# Nanobody design against a toxin from Leucobacter insecticola

Target toxin, possibly a single domain: MSPELHPSARKHYRRDRLDDEAVRYAATHIFNSRPLDDEDDPRRWLMVGSDPAGRLLELVMLIFDDGYEIIIHAMKARPQFIEEL

Starting nanobody (both chains numbered sequentially): QVQLQESGGGLVQAGGSLRLSCAASGTISSVNITGWYRQAPGKERELVASIISGGGTRYADSVKGRFTISRDNAKNTVYLQMNSLKPEDTAVYYCAVRNFSDDDYGRAYDYWGQGTQVTVSS

Folding the sequences together gives this model.
Amino acid sequence: MSPELHPSARKHYRRDRLDDEAVRYAATHIFNSRPLDDEDDPRRWLMVGSDPAGRLLELVMLIFDDGYEIIIHAMKARPQFIEEL
Amino acid sequence: QVQLQESGGGLVQAGGSLRLSCAASGTISSVNITGWYRQAPGKERELVASIISGGGTRYADSVKGRFTISRDNAKNTVYLQMNSLKPEDTAVYYCAVRNFSDDDYGRAYDYWGQGTQVTVSS
Repeated sequence: MSPELHPSARKHYRRDRLDDEAVRYAATHIFNSRPLDDEDDPRRWLMVGSDPAGRLLELVMLIFDDGYEIIIHAMKARPQFIEEL
Repeated sequence: QVQLQESGGGLVQAGGSLRLSCAASGTISSVNITGWYRQAPGKERELVASIISGGGTRYADSVKGRFTISRDNAKNTVYLQMNSLKPEDTAVYYCAVRNFSDDDYGRAYDYWGQGTQVTVSS
């Protein structure tokens, strides 16, 4: 079951040649992730996953204490992003 | 910066209803969570209900089925409809907005209203 996509996750689609299918696929093929900050609800999670073409995507997901999940950011992974995982 | 104005609090008999409004002004990010929190004297502040821009709602167990959160995007206003009120619902109710920026991995910034008193008498 894929997390929901917030409309804001699509802001880089044209630039990075992404679509919902690629982002949902990457969200189910995560290699590394970590929480970004505070023990608040929700927590932001920084993630890297692979799209069907093998590209690495950086994602930010909000994960709520009750299990609700929504992707708010998606783009081609930047080298600096990968270093921070 | 975001400014929040709560309204709609007051005194009501048990079993009655109130509708709280939270009007936001200033820059609201496309990803934001608006929530209602409450704090009774001597207790910790607790989440009552929240709504994320783009759809999802969440409720404290103690209010499910009685309270409904909703948003009017044209007015930048979030509502809390409170039905079947109980004396235990007596508290100061606060509106809060968490904005998630487009940069810095969606860094969150929180803004709070001043609160509105809700008093439910037996």

All structures and outcomes were computed rather than measured, with each effect inferred by comparing how predicted interfaces scored.

## CDR2 and CDR3, from target His6 to Arg44

Round 1 combined S53K in CDR2 with D102Y in CDR3 and was strongly disfavored by the calculation. Ser53 had hydrogen-bonded to target His6, including through the backbone, while Asp102 had only grazed target Lys11. The variant could not be placed reliably on the target, so neither larger side chain could be singled out as the cause.

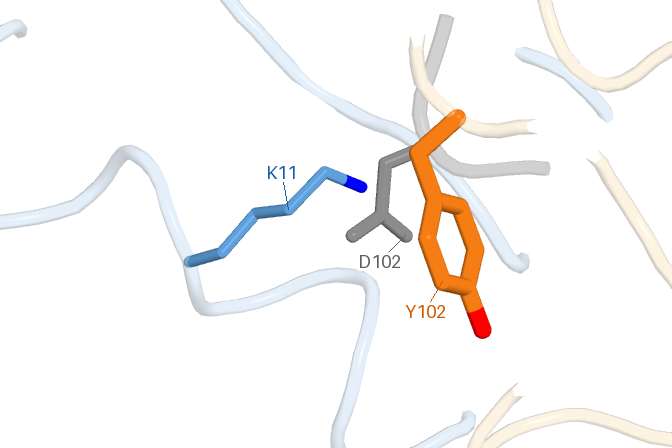
D102Y near target Lys11, with the variant overlaid on the earlier pose (old side chain gray, new orange, target residues blue). Here and below, any dashes link polar atoms that lie close in one sampled model; only those that persist from model to model count as bonds in the text.

Round 2, Y105S with A108Q in CDR3, was inferior by the score. Tyr105 had rested against target Leu36, Leu46, Phe81 and Glu84, with a hydrogen bond to Glu84 and a backbone bond to Arg44. Ser105 held no consistent contact, and Gln108, like the alanine before it, only skimmed the target. Removing a ring from a largely hydrophobic patch was the likelier cost.

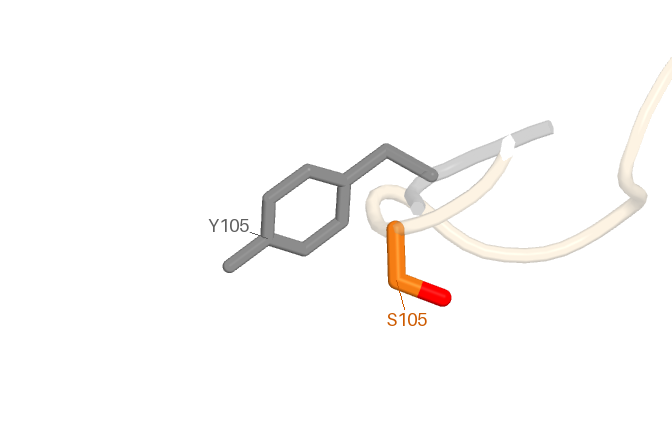
Y105S, with the old binder overlaid on the new pose and no target residue near enough to draw.

In round 3, S53N and A108P were predicted to be beneficial, and both entered the incumbent. Asn53 preserved serine's hydrogen bonding to target His6, and Pro108 settled against target Arg44, which alanine had hardly reached. Binder Asp103 gained hydrogen bonds to target His12 and Arg78, and Tyr105 to target Glu58, although Ile52 left target Ile70. Proline may have steadied CDR3, but its contribution was not isolated.

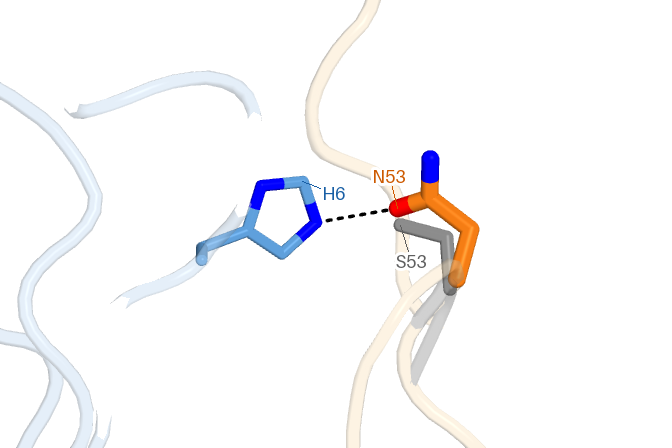
S53N beside target His6.

Round 4 introduced F100L and G106E in CDR3, which were predicted to destabilize the complex. Phe100 had lain against target Arg44 and Leu62, whereas leucine reached only Leu62. Glu106 kept glycine's backbone hydrogen bond to Arg44 and added nothing. A flat ring can stack against arginine, so its loss was a plausible cause, though the new negative charge may also have mattered.

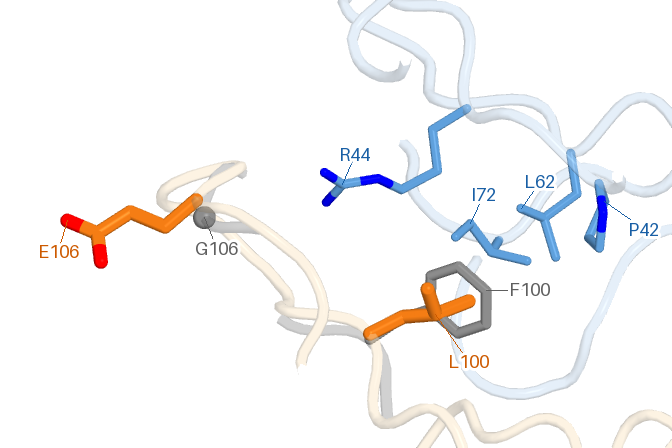
F100L and G106E with target Pro42, Arg44, Leu62 and Ile72.

## The Ser8–Lys11 helix and the Phe64–Tyr68 hairpin

The round 5 pair, S30T in CDR1 and D102Y, was disfavored by the calculation. Thr30 remained as peripheral to target His6 and Ser8 as serine had been, and Tyr102 leaned on target Lys11 as aspartate had, without the complementary charge. Hydrogen bonds disappeared elsewhere: binder Asn53 to target His6, Gly56 to Tyr68, and Asp103 to His12. The cost may thus have been indirect.

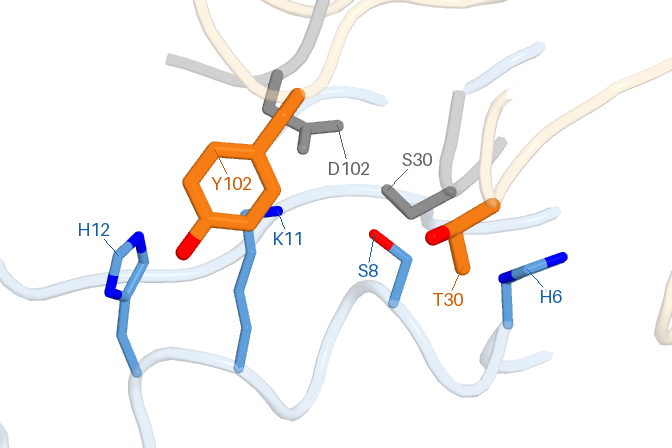
D102Y and S30T with target His6, Ser8, Lys11 and His12.

Round 6 made G56F and R58I in CDR2, a combination predicted to be deleterious. Phe56 lay against target Phe64 and Tyr68 but gave up glycine's backbone hydrogen bond to Tyr68. Ile58 still touched Phe64 but could not reproduce arginine's salt bridge to target Asp66. The added hydrophobic surface apparently failed to repay these losses, even with a new salt bridge from binder Asp102 to target Lys11.

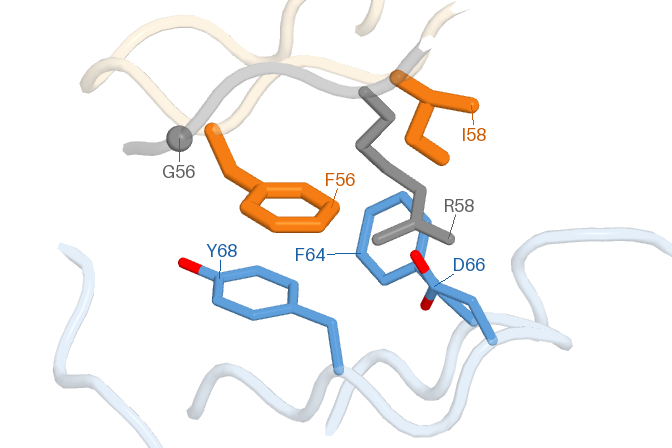
R58I and G56F with target Phe64, Asp66 and Tyr68.

## CDR3 along the acidic loop and the sheet

With R98T and D102A in CDR3, round 7 scored as inferior to the incumbent. Arg98 had formed a salt bridge with target Asp40, and the short, uncharged threonine found no lasting partner. Ala102 traded contact with target Lys11 for a backbone hydrogen bond to target His73. Both substitutions removed a charge that complemented the nearby target surface, and either could have been responsible.

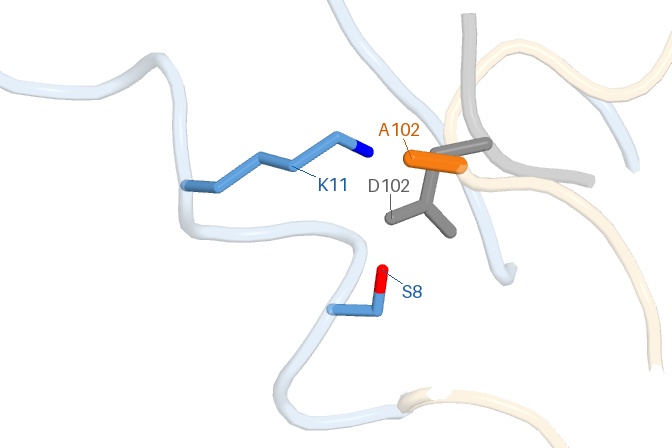
D102A with target Ser8 and Lys11.

Round 8, D103N with Y105F, was predicted to be neutral, and the incumbent stayed. Asn103 lost aspartate's hydrogen bonds to target His12 and Arg78. Phe105 lost tyrosine's bonds to target Glu58, His73 and Arg78, yet still covered Leu36, Leu46, Val60 and Phe81. Set beside round 2, this suggested that the ring mattered more than its hydroxyl, although renewed packing by binder Ile52 and Phe100 may have compensated.

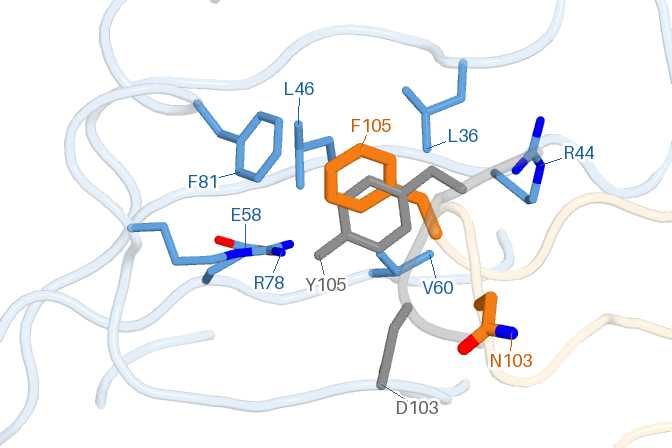
Y105F and D103N with target Leu36, Arg44, Leu46, Glu58, Val60, Arg78 and Phe81.

F100H and G106R, in round 9, left the score essentially unchanged and were not adopted. His100 met target Arg44 and Leu62 as phenylalanine had, and Arg106 retained the backbone hydrogen bond to Arg44, while binder Asp103 lost its bond to target Arg78. The contrast with round 4 fitted a preference for a flat ring at position 100, though the substitution at 106 also differed.

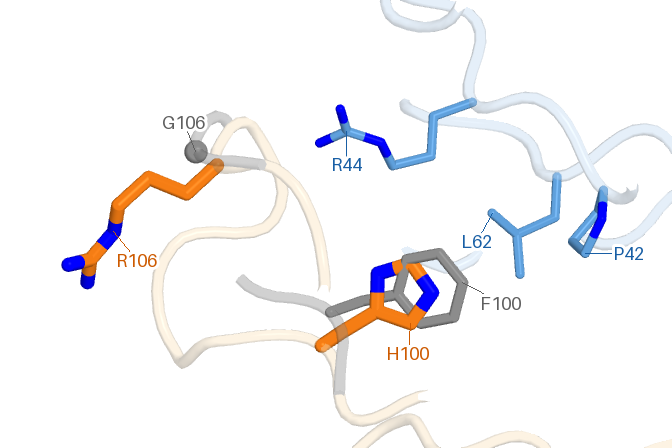
F100H and G106R with target Pro42, Arg44 and Leu62.

Round 10 paired R98H with D102Y and proved far inferior by the score. Arg98 had bridged to target Asp40 and Asp102 had touched target Lys11, but the variant had no dependable binding mode to inspect. Histidine is shorter than arginine and mostly uncharged, making it a poor replacement in a salt bridge. Tyr102, however, had also featured in earlier setbacks.

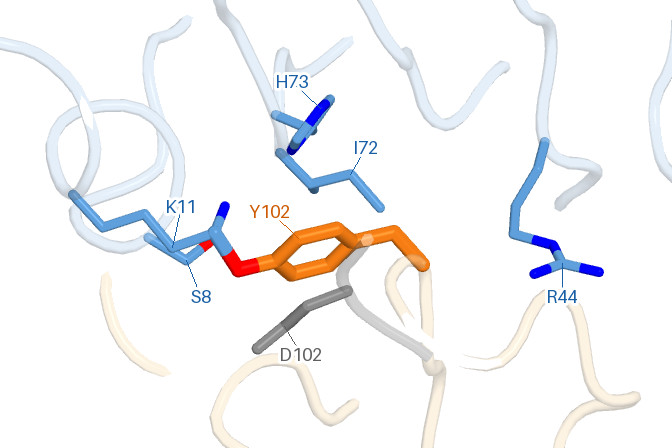
D102Y with target Ser8, Lys11, Arg44, Ile72 and His73.

## CDR1 and its neighbors around Pro42 and Phe64

In round 11, I33P in CDR1 and R98N were predicted to destabilize the complex severely. Ile33 had sat against target Pro42 and Phe64, and Arg98 had paired with target Asp40. No trustworthy pose emerged. Asparagine removed the positive charge, and proline may have distorted the backbone at the end of CDR1.

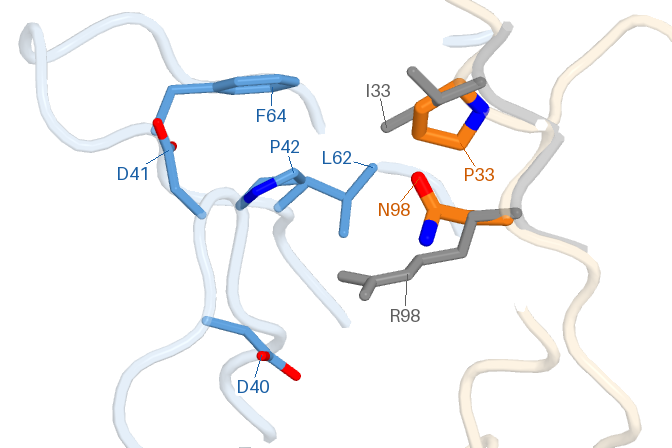
I33P and R98N overlaid on the earlier pose, with target Asp40, Asp41, Pro42, Leu62 and Phe64.

The calculation disfavored round 12, which carried S30V and F100W. Val30 made firmer contact with target Ser8 than serine had, and Trp100 kept phenylalanine's partners, target Arg44 and Leu62. However, binder Val31 came away from target His6, and Pro108 from Arg44. The bulkier side chains may have displaced their neighbors, so a ring at position 100 did not guarantee a good fit.

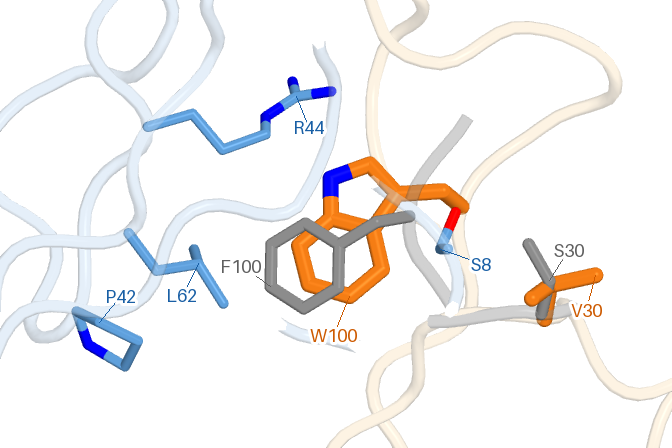
F100W and S30V with target Ser8, Pro42, Arg44 and Leu62.

Round 13 brought S30R and R58K, together predicted to be deleterious. Arg30 pressed against target Ser8, previously only brushed. Lys58 formed a salt bridge with target Asp41, abandoning arginine's contacts with Asp66 and Phe64. Binder Ile52 also lost target His6, and Asp103 its bonds to target His12 and Arg78. Charge alone seemed insufficient at position 58, perhaps because lysine lacks arginine's flat packing surface.

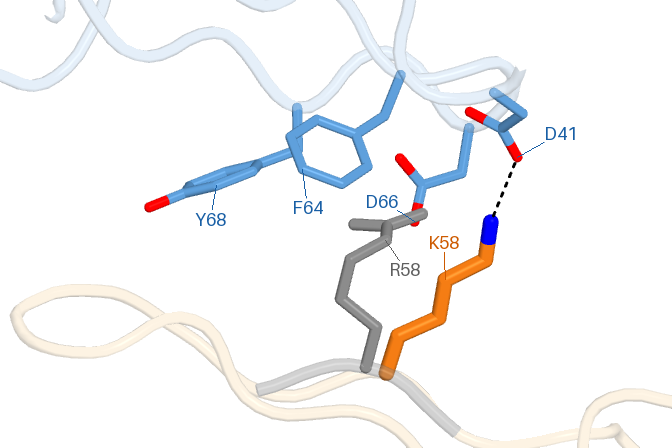
R58K with target Asp41, Phe64, Asp66 and Tyr68.

Round 14, I33V with G54H in CDR2, was superior by the score and became the incumbent. The smaller Val33 retained target Pro42 and Phe64, while His54 lay against target His6 and Pro7, which glycine had scarcely touched. Binder Arg98 added packing on target Asp40 and a hydrogen bond to the Pro42 backbone, and Phe100 also reached Pro42. Histidine may have filled empty space while valine let CDR3 approach more closely, but neither was tested alone.

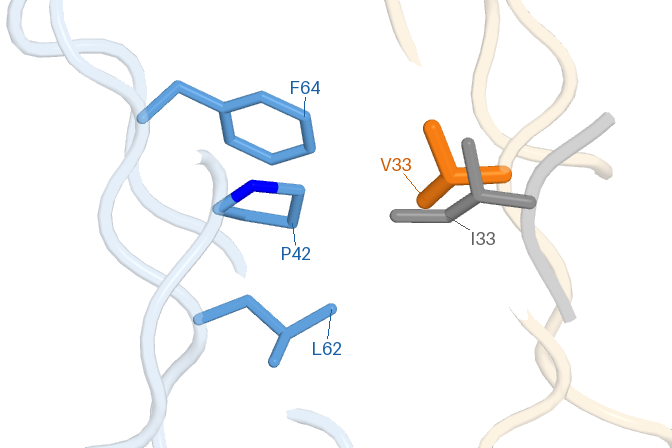
I33V with target Pro42, Leu62 and Phe64.

## The surface around target His6

Round 15 added V31P in CDR1 and G55S in CDR2 to that incumbent and was predicted to destabilize the complex. Pro31 kept valine's contacts with target His6 and Ile72 and added Ser8. Ser55 hydrogen-bonded to target Glu4, which glycine had only approached. Meanwhile, binder Asn53 lost its hydrogen bonds to His6, and His54 its packing there, which probably outweighed the gains.

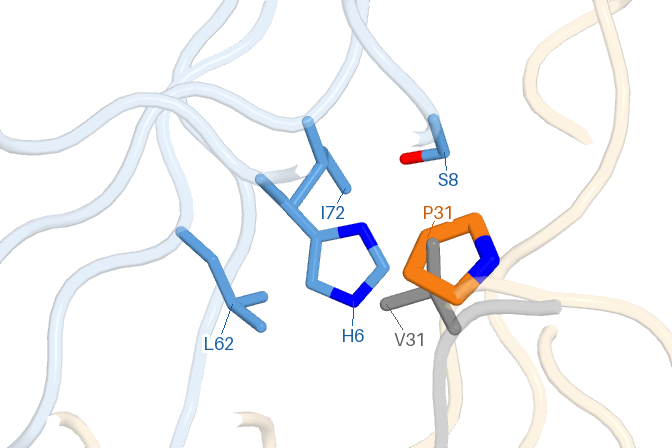
V31P with target His6, Ser8, Leu62 and Ile72.

N53P and F100V, in round 16, were heavily disfavored by the calculation. Pro53, which has no hydrogen-bond donor, lost asparagine's hold on target His6, and binder Ile52 and His54 withdrew from that residue too. Val100 retained target Leu62 but fell short of Pro42 and Arg44. Disrupting separate parts of the interface at once may explain the size of the drop.

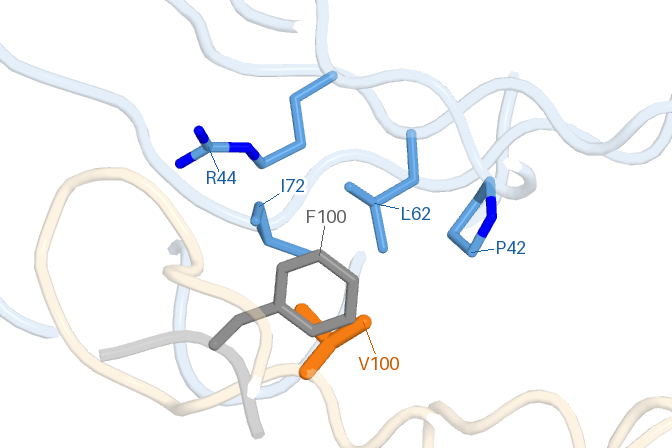
F100V with target Pro42, Arg44, Leu62 and Ile72.

Round 17 combined I52F in CDR2 with R98D and was predicted to be strongly deleterious. Phe52 kept target Phe64 and Ile70 but exchanged His6 for Tyr68. Binder Asn53 lost its bonds to His6 and His54 left target Pro7, although Ser30 gained a backbone bond to His6. Asp98 lost arginine's contacts with target Asp40 and Pro42, and its negative charge was probably repelled by that acidic loop.

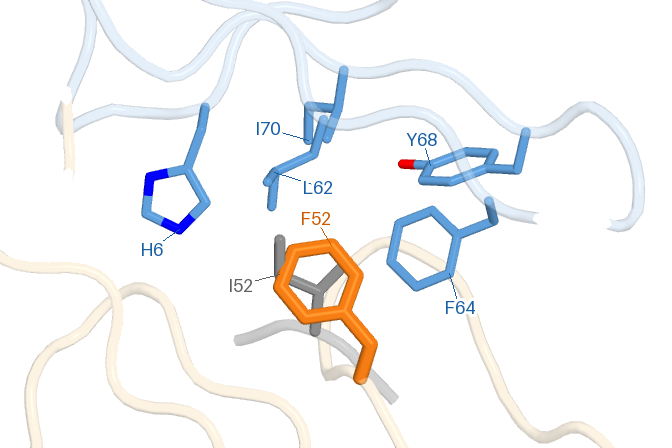
I52F with target His6, Leu62, Phe64, Tyr68 and Ile70.

## What the predictions favor

The best design came from round 14 and carried I33V, S53N, G54H and A108P. It was far superior to the start by the score, with moderate confidence in its predicted interface.

Final nanobody: QVQLQESGGGLVQAGGSLRLSCAASGTISSVNVTGWYRQAPGKERELVASIINHGGTRYADSVKGRFTISRDNAKNTVYLQMNSLKPEDTAVYYCAVRNFSDDDYGRPYDYWGQGTQVTVSS

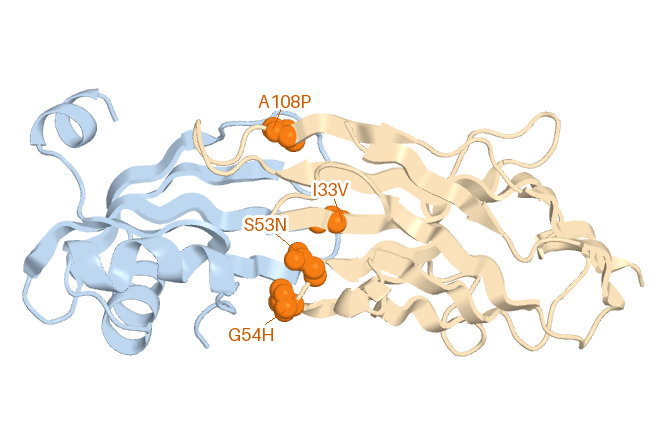
The final complex, with the target pale blue, the binder pale orange and side chains that differ from the start as orange spheres.

Because substitutions came in pairs, the preferences at individual positions remain inferences. Around target His6, the predictions favor a compact hydrogen-bonding residue at binder position 53, supported by Val31, Ile52 and His54. Variants that lost these hydrogen bonds scored worse, even when they gained contacts nearby.

On the acidic side, they favor arginine at binder position 98, paired with target Asp40, and at 58, lying against target Phe64, Asp66 and Tyr68. A small branched side chain at 33 suits target Pro42 and Phe64.

Across the sheet, they favor a medium-sized ring at binder position 100, phenylalanine or possibly histidine, against target Arg44 and Leu62. Position 105 calls for an aromatic ring over target Leu36, Leu46, Val60 and Phe81, with the hydroxyl apparently optional. Proline at 108 is compatible with this arrangement.

The predictions argue against replacing either arginine, putting proline at 31, 33 or 53, and using aliphatic residues or tryptophan at 100. Variants that enlarged Ser30, Ile52, Gly55 or Gly56, or replaced Asp102, also fared worse. Above all, they favor additions that preserve the binder's existing contacts with target His6, Asp40 and Arg44.